An exposed leucine on a short helix stood out in this largely acidic site on the target, a DUF177 domain-containing protein from Acidimicrobiales. The binder was a helical minibinder of 79 residues.

Target sequence: MARLQALRINSRELLREPGLQKHVDFTVSASDLGVDDERIVGDVSIDLTATSGVDSVVVHGTVRMPWKAQCRRCLTDLDGTASIEVDEVYQTAAEMGPDDDAFPIESDQIDLVPAVREHLLLELPDDVLCREACAGICPVCGVDLNTGSCDCDTSVRDERWAALDDLRLDD

Starting binder sequence: SEEERAERRQARRILRIAAKRIEREFRALGELELFEAYLREMEREFRRLEDGENFAERMLAVARFFVREARRIRRRRLQ

Structure prediction before any mutation:
């Protein structure tokens, strides 16, 4: 937890006038950020700049998350690094309305941890493919359909999200 | 309660961050009217779940689904 002080920025100094900046370049484990997920494999690299406005601070930059996953169709192990663009606004609680979705400035501190955490959670590898045209494995017999074949009936359709297909403009 | 308000703020941030991801996909396609319709569907799903237990976690799952599907739409349209 003491290591996370690099991810806290004093807002009082930054808000003394518009246009002041503070740059954060820091590397930290996902678990120290409160993200316990096996898909994250190594330290998260944080490269963010906070820039003051009149009554707000804009945080902009990049977070890099090394990841591992399995192809959703053939289960081949995959790895990579996600480059996550962060662009967030911080405001004092006095200026936040009931429907406001900015991050709060509390106790004169800009805490970058929640912003980084939420962006990591939304970038976790989900439904990854080893190749665009991956044929997958047979869910019945387990043969790799990229290299073999079988006579099993493997057709399955998920009806839960069918309404979203209507928005694809495939009319 | 204070915990409920914090969870609602978290869910609103999740929605906004997801919407930015989705907008990026539809902007790359030049389809911002489609983005607005897509966002309304995601917000409808968020509204359906807002009052349940652990709704921020459930809304995160919904948001991840919508982001994933937007990326699939972009991939399909750019092929």
């Amino acid at each position: 937890m003491a290591r996370l002080q690099a991810l806290r920025i004093n807002s009082r100094e930054l808000l003394r006038e518009p246009g002041l900046q503070k740059h954060v370049d820091f590397t930290v484990s996902a678990s120290d950020l409160g993200v316990d997920d096996e898909r994250i494999v190594g330290d998260v690299s944080i490269d963010l700049t906070a820039t003051s406005g009149v009554d707000s601070v804009v945080v902009h930059g990049t977070v890099r998350m090394p990841w591992k996953a399995q192809c959703r169709r053939c289960l081949t192990d995959l790895d990579g690094t996600a480059s996550i663009e962060v662009d967030e606004v911080y405001q004092t609680a006095a200026e936040m309305g009931p429907d406001d979705d900015a991050f709060p400035i509390e106790s004169d501190q800009i805490d970058l941890v929640p912003a980084v955490r939420e962006h990591l959670l939304l970038e976790l590898p989900d439904d990854v493919l080893c190749r665009e045209a991956c044929a997958g494995i047979c869910p019945v017999c387990g043969v790799d359909l990229n290299t073999g074949s079988c006579d099993c009936d493997t057709s399955v359709r998920d009806e839960r999200w069918a309404a979203l297909d209507d928005l694809r403009l495939d009319d | 309660s204070e915990e409920e308000r914090a969870e609602r703020r978290q869910a609103r941030r999740i929605l906004r961050i997801a919407a930015k991801r989705i907008e990026r996909e539809f902007r790359a396609l030049g389809e911002l009217e489609l983005f607005e319709a897509y966002l309304r569907e995601m917000e409808r799903e968020f509204r359906r779940l807002e009052d349940g237990e652990n709704f921020a976690e459930r809304m995160l799952a919904v948001a991840r689904f919508f982001v994933r599907e937007a990326r699939r739409i972009r991939r399909r349209r750019l092929q």

All structures and binding outcomes here were computed, not measured.

That leucine, target Leu122, initially met Ile14 and Ile17 from the binder's first helix and Leu60 and Arg64 from its third. Around them, binder arginines paired with target carboxylates. Each variant added one mutation to the running best and was compared with it.

I rated p.Glu45Met, in the binder's second helix, neutral for predicted binding. Neither glutamate nor methionine held a steady contact with the target. Binder Arg21 gained packing against target Glu123, but the starting design remained the running best.

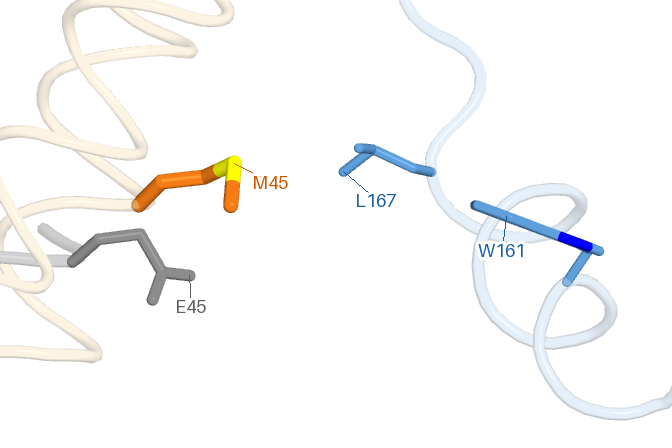
The p.Glu45Met mutation, with the old side chain in gray, the new one in orange, and target Trp161 and Leu167 in blue. Throughout, dashed lines are the polar contacts of just the one model drawn; the text follows the consensus of the predictions, so the two can differ.

Under p.Ala18Val, in the first helix, predicted affinity moved downward. Alanine had only grazed target Leu122, whereas valine packed against it. The extra contact may have come with crowding, and a beta-branched residue also suits a helix less well. Alanine stayed.

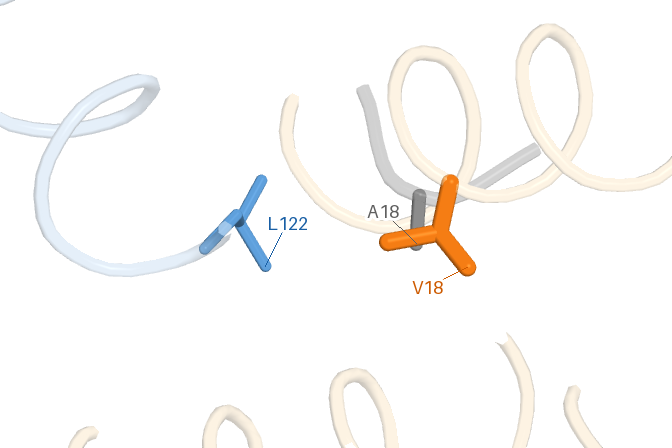
The p.Ala18Val mutation beside target Leu122.

In this binder, p.Arg68Tyr in the third helix did not appreciably alter modelled binding. Both residues packed against target Asp126 and Asp127, but a salt bridge to Asp127 became a hydrogen bond to its backbone. The binder also shifted, making new first-helix contacts with target Glu88, Gly97 and Asp99 that may have offset the lost charge pair. Arginine was retained.

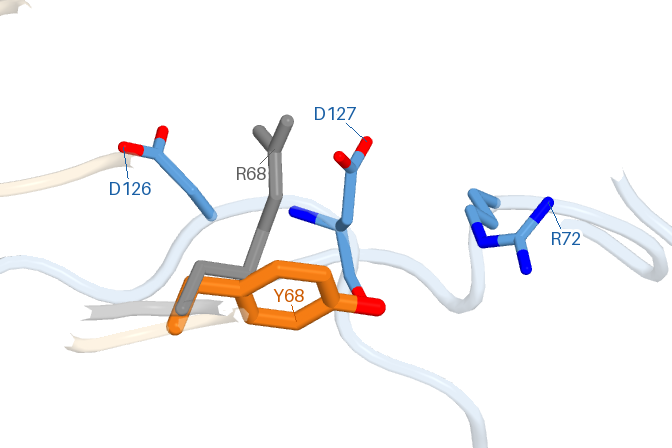
The p.Arg68Tyr mutation with target Arg72, Asp126 and Asp127.

Next came p.Arg13Glu, in the first helix. Predicted affinity for the target worsened sharply. Arginine had lain against target Asp101, Phe103 and Glu118, forming a salt bridge with Glu118. The variant could not be placed reliably on the target and was dropped. Repulsion between the new glutamate and this acidic patch was the likely cause.

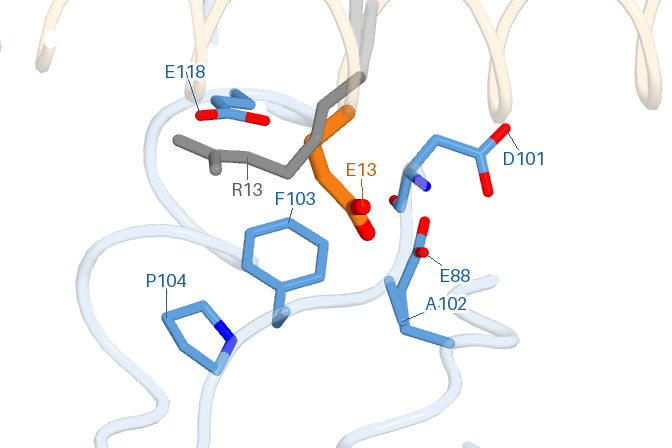
The p.Arg13Glu variant laid onto the earlier design's pose, with target residues including Asp101, Phe103 and Glu118.

The modelled interaction of the p.Asp51Gly variant gained strength over the running best. Neither residue at this binder loop position engaged the target, although binder Arg8 acquired a salt bridge to target Asp99 and a hydrogen bond to the backbone of target Pro98. Glycine may have eased the turn, or losing a negative charge may have suited an acidic partner. The mutation was carried forward.

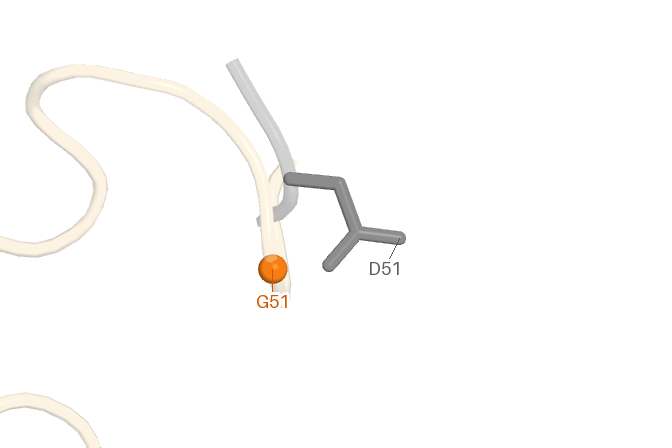
The p.Asp51Gly mutation, with no target residue near enough to draw.

I counted p.Arg21Ile, in the first helix, a winner for predicted binding. Arginine had made hydrogen bonds to target His119 and the Glu85 backbone, plus a salt bridge to Glu123. Isoleucine instead packed against target Leu122 and Glu123, while binder Ile14 regained contact with Leu122 and binder Lys20 bonded to the backbone of target Asp87. Covering the exposed leucine seemed to outweigh the lost polar contacts, and the mutation joined the running best.

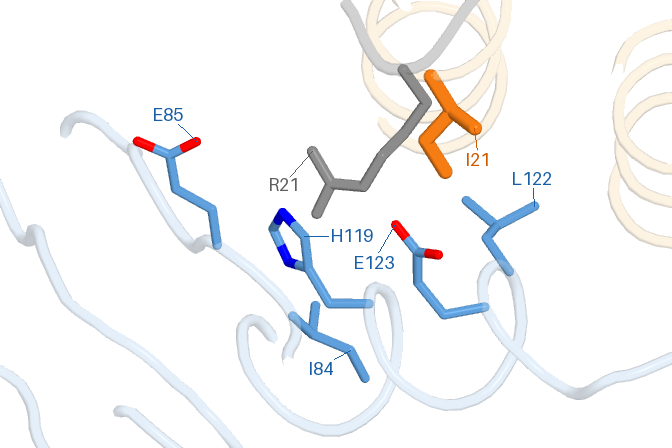
The p.Arg21Ile mutation with target Ile84, Glu85, His119, Leu122 and Glu123.

Under p.Leu34Arg, in the second helix, computed affinity hardly moved. Neither side chain made a lasting target contact, so the added positive charge had no steady partner there. Binder Ile14 lost its packing against target Leu122 without evident cost. Leucine stayed.

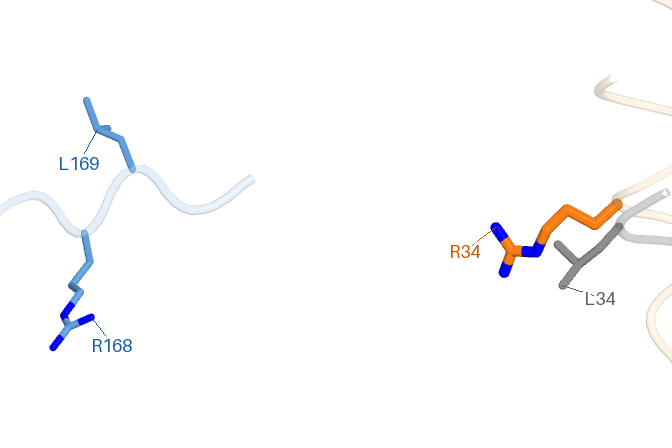
The p.Leu34Arg mutation with target Arg168 and Leu169.

At the same position, p.Leu34Asn left predicted binding essentially unaltered. Asparagine likewise found no consistent partner on the target, and the contact between binder Ile14 and target Leu122 again lapsed. The position appeared tolerant of both charged and small polar replacements, but neither was kept.

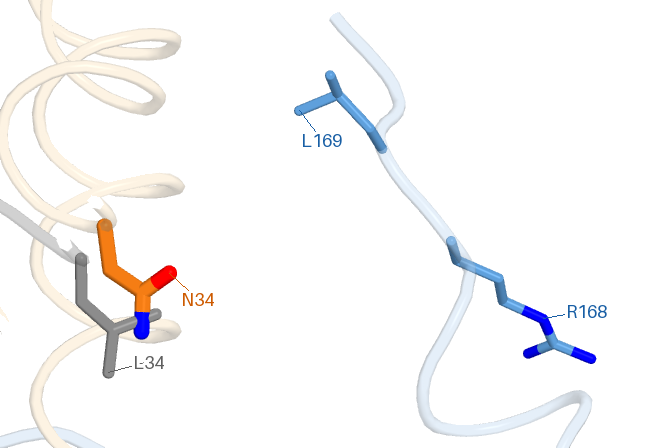
The p.Leu34Asn mutation with target Arg168 and Leu169.

The next variant carried p.Glu41Ile, also in the second helix. Expected affinity worsened greatly. Neither glutamate nor isoleucine touched the target steadily, so the contacts did not explain the loss. An effect on the binder's own fold was possible but unproven. Glutamate was retained.

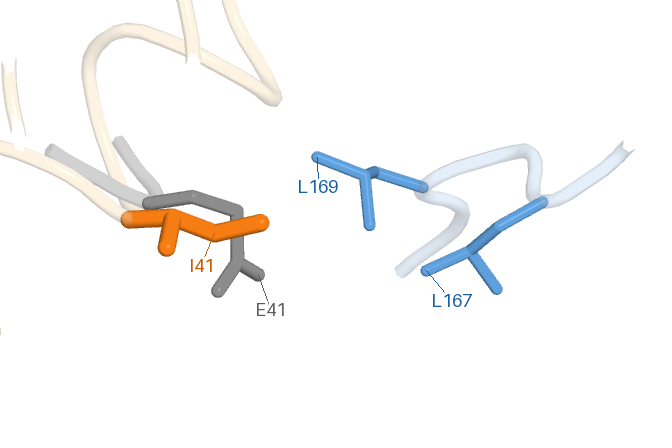
The p.Glu41Ile mutation with target Leu167 and Leu169.

The predicted interaction of the p.Ala18Phe variant lost strength against the running best. Despite its size, phenylalanine only brushed target Leu122, as alanine had. Binder Ile14 lost contact with that leucine, while binder Arg71 gained a hydrogen bond to the backbone of target Leu124. Together with the valine result, this suggested little room for bulk at this first-helix position, and alanine stayed.

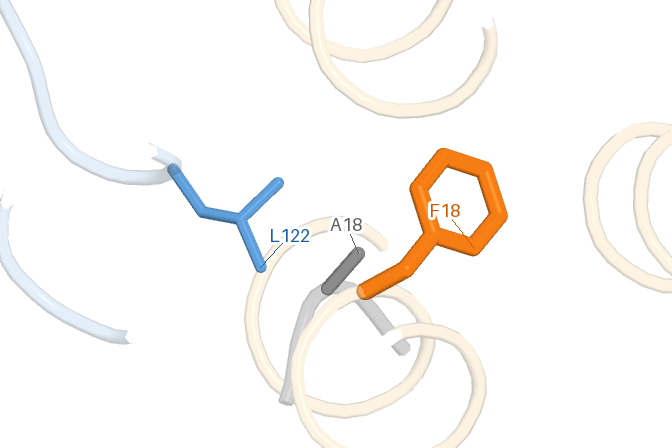
The p.Ala18Phe mutation beside target Leu122.

I judged p.Phe65Ala, in the third helix, neutral for modelled binding. The ring had made no sustained contact with the target, and alanine made none either, which probably explained why so large a truncation was tolerated. It was not adopted.

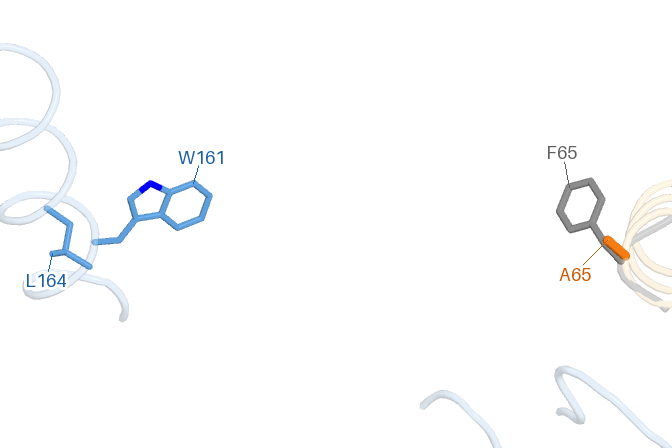
The p.Phe65Ala mutation with target Trp161 and Leu164.

Under p.Phe65Tyr, predicted affinity again held about level. The added hydroxyl found no stable partner on the target, leaving this position as uninvolved as before. The running best kept its phenylalanine.

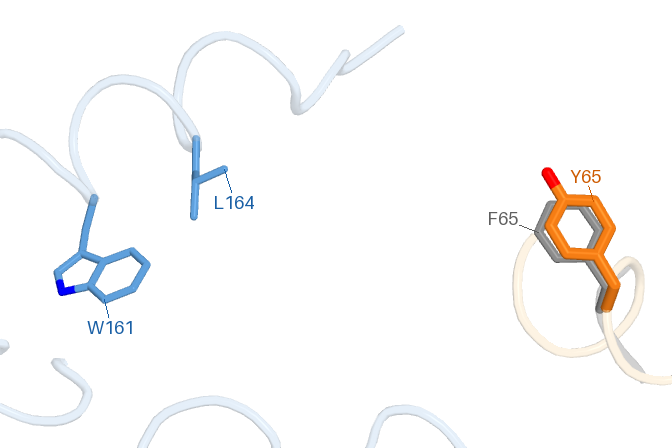
The p.Phe65Tyr mutation with target Trp161 and Leu164.

In the binder's first helix, p.Ile14Tyr boosted predicted binding. Isoleucine had packed against target Leu122 alone, whereas tyrosine also reached Glu118. A ring with a polar tip plausibly suited this border between hydrophobic and acidic surface. Binder Arg13 added a hydrogen bond to the backbone of target Ala102, binder Lys20 exchanged its backbone bond to target Asp87 for a salt bridge, and binder Arg75 paired with target Glu132. Tyrosine was carried forward.

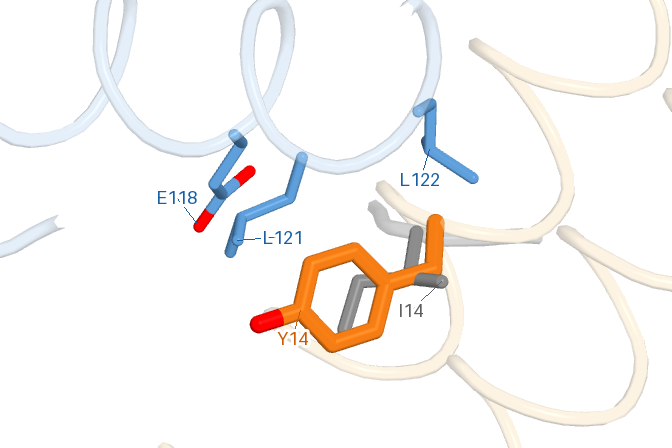
The p.Ile14Tyr mutation with target Glu118, Leu121 and Leu122.

Then came p.Arg24His, farther along the first helix. Computed affinity was roughly maintained. Arginine had formed a salt bridge with target Glu123, and histidine offered no steady contact in its place. That bridge thus appeared dispensable, as solvent-exposed charge pairs often are. The running best was unchanged.

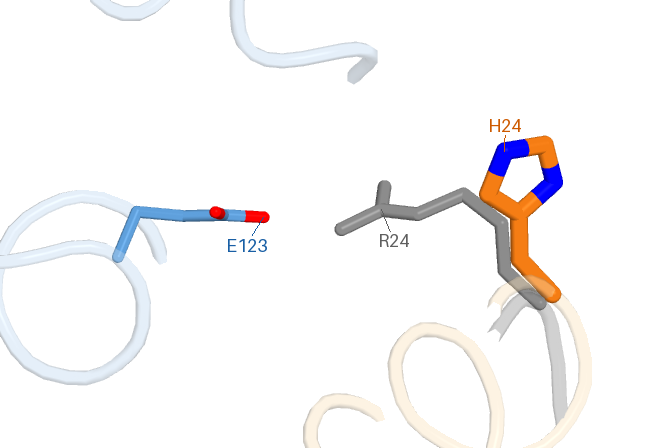
The p.Arg24His mutation with target Glu123.

The modelled interaction of the p.Leu60Phe variant kept about the strength of the running best. From the third helix, phenylalanine covered target Leu121 and Leu122 as leucine had. Elsewhere, binder Arg64 moved its backbone hydrogen bond from target Leu121 to Leu122, and binder Arg13 replaced Arg16 in bonding to the backbone of target Asp101. These looked like even trades, and leucine stayed.

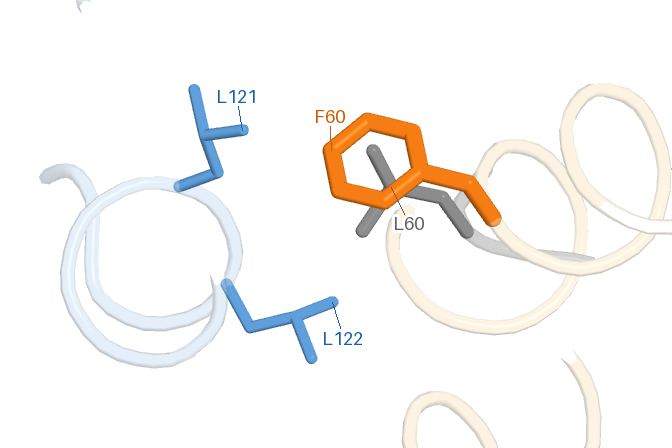
The p.Leu60Phe mutation with target Leu121 and Leu122.

I called p.Arg72Asn, in the third helix, neutral for predicted binding. The binder's arginine had sat near the target's own Arg72, whereas asparagine lightly touched target Asp127. Removing that meeting of like charges brought no clear benefit, suggesting that any repulsion had been mild. The mutation was not kept.

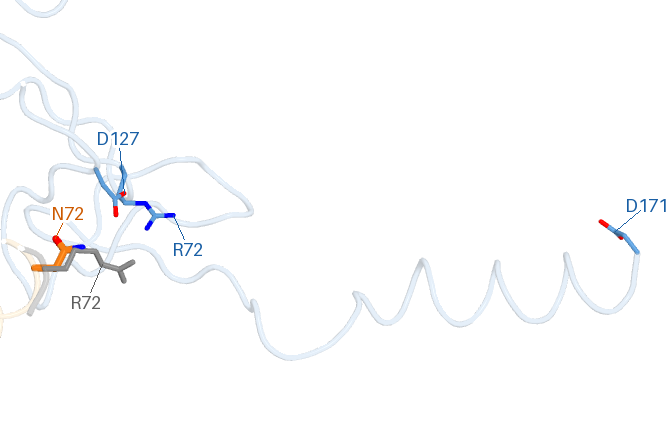
The binder's p.Arg72Asn mutation with target Arg72, Asp127 and Asp171.

The best design overall combined p.Ile14Tyr, p.Arg21Ile and p.Asp51Gly. Its predicted binding ranked far above that of the starting design, and its interface was modelled with confidence.

Final binder sequence: SEEERAERRQARRYLRIAAKIIEREFRALGELELFEAYLREMEREFRRLEGGENFAERMLAVARFFVREARRIRRRRLQ

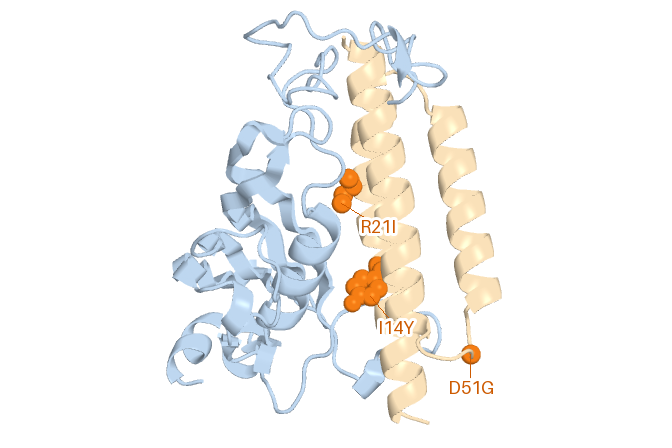
The whole final complex, with the target in pale blue, the binder in pale orange, and binder Tyr14, Ile21 and Gly51 as orange spheres.

Overall, the predictions favored hydrophobic cover for target Leu122, surrounded by positive charge. On the binder, that cover came from tyrosine at position 14, isoleucines at 17 and 21, and either leucine or phenylalanine at 60, with a small alanine at 18. Among the charged contacts tested, binder Arg13 facing target Glu118 had the strongest support, although only a charge reversal was tried there. Binder Arg8, Arg16, Lys20, Arg64, Arg71 and Arg75 also formed salt bridges but were never varied, while positions 24 and 68 tolerated the loss of arginine. Away from the interface, the models preferred glycine to aspartate at binder position 51. They argued against an acidic residue at 13, added bulk at 18, and isoleucine in place of Glu41.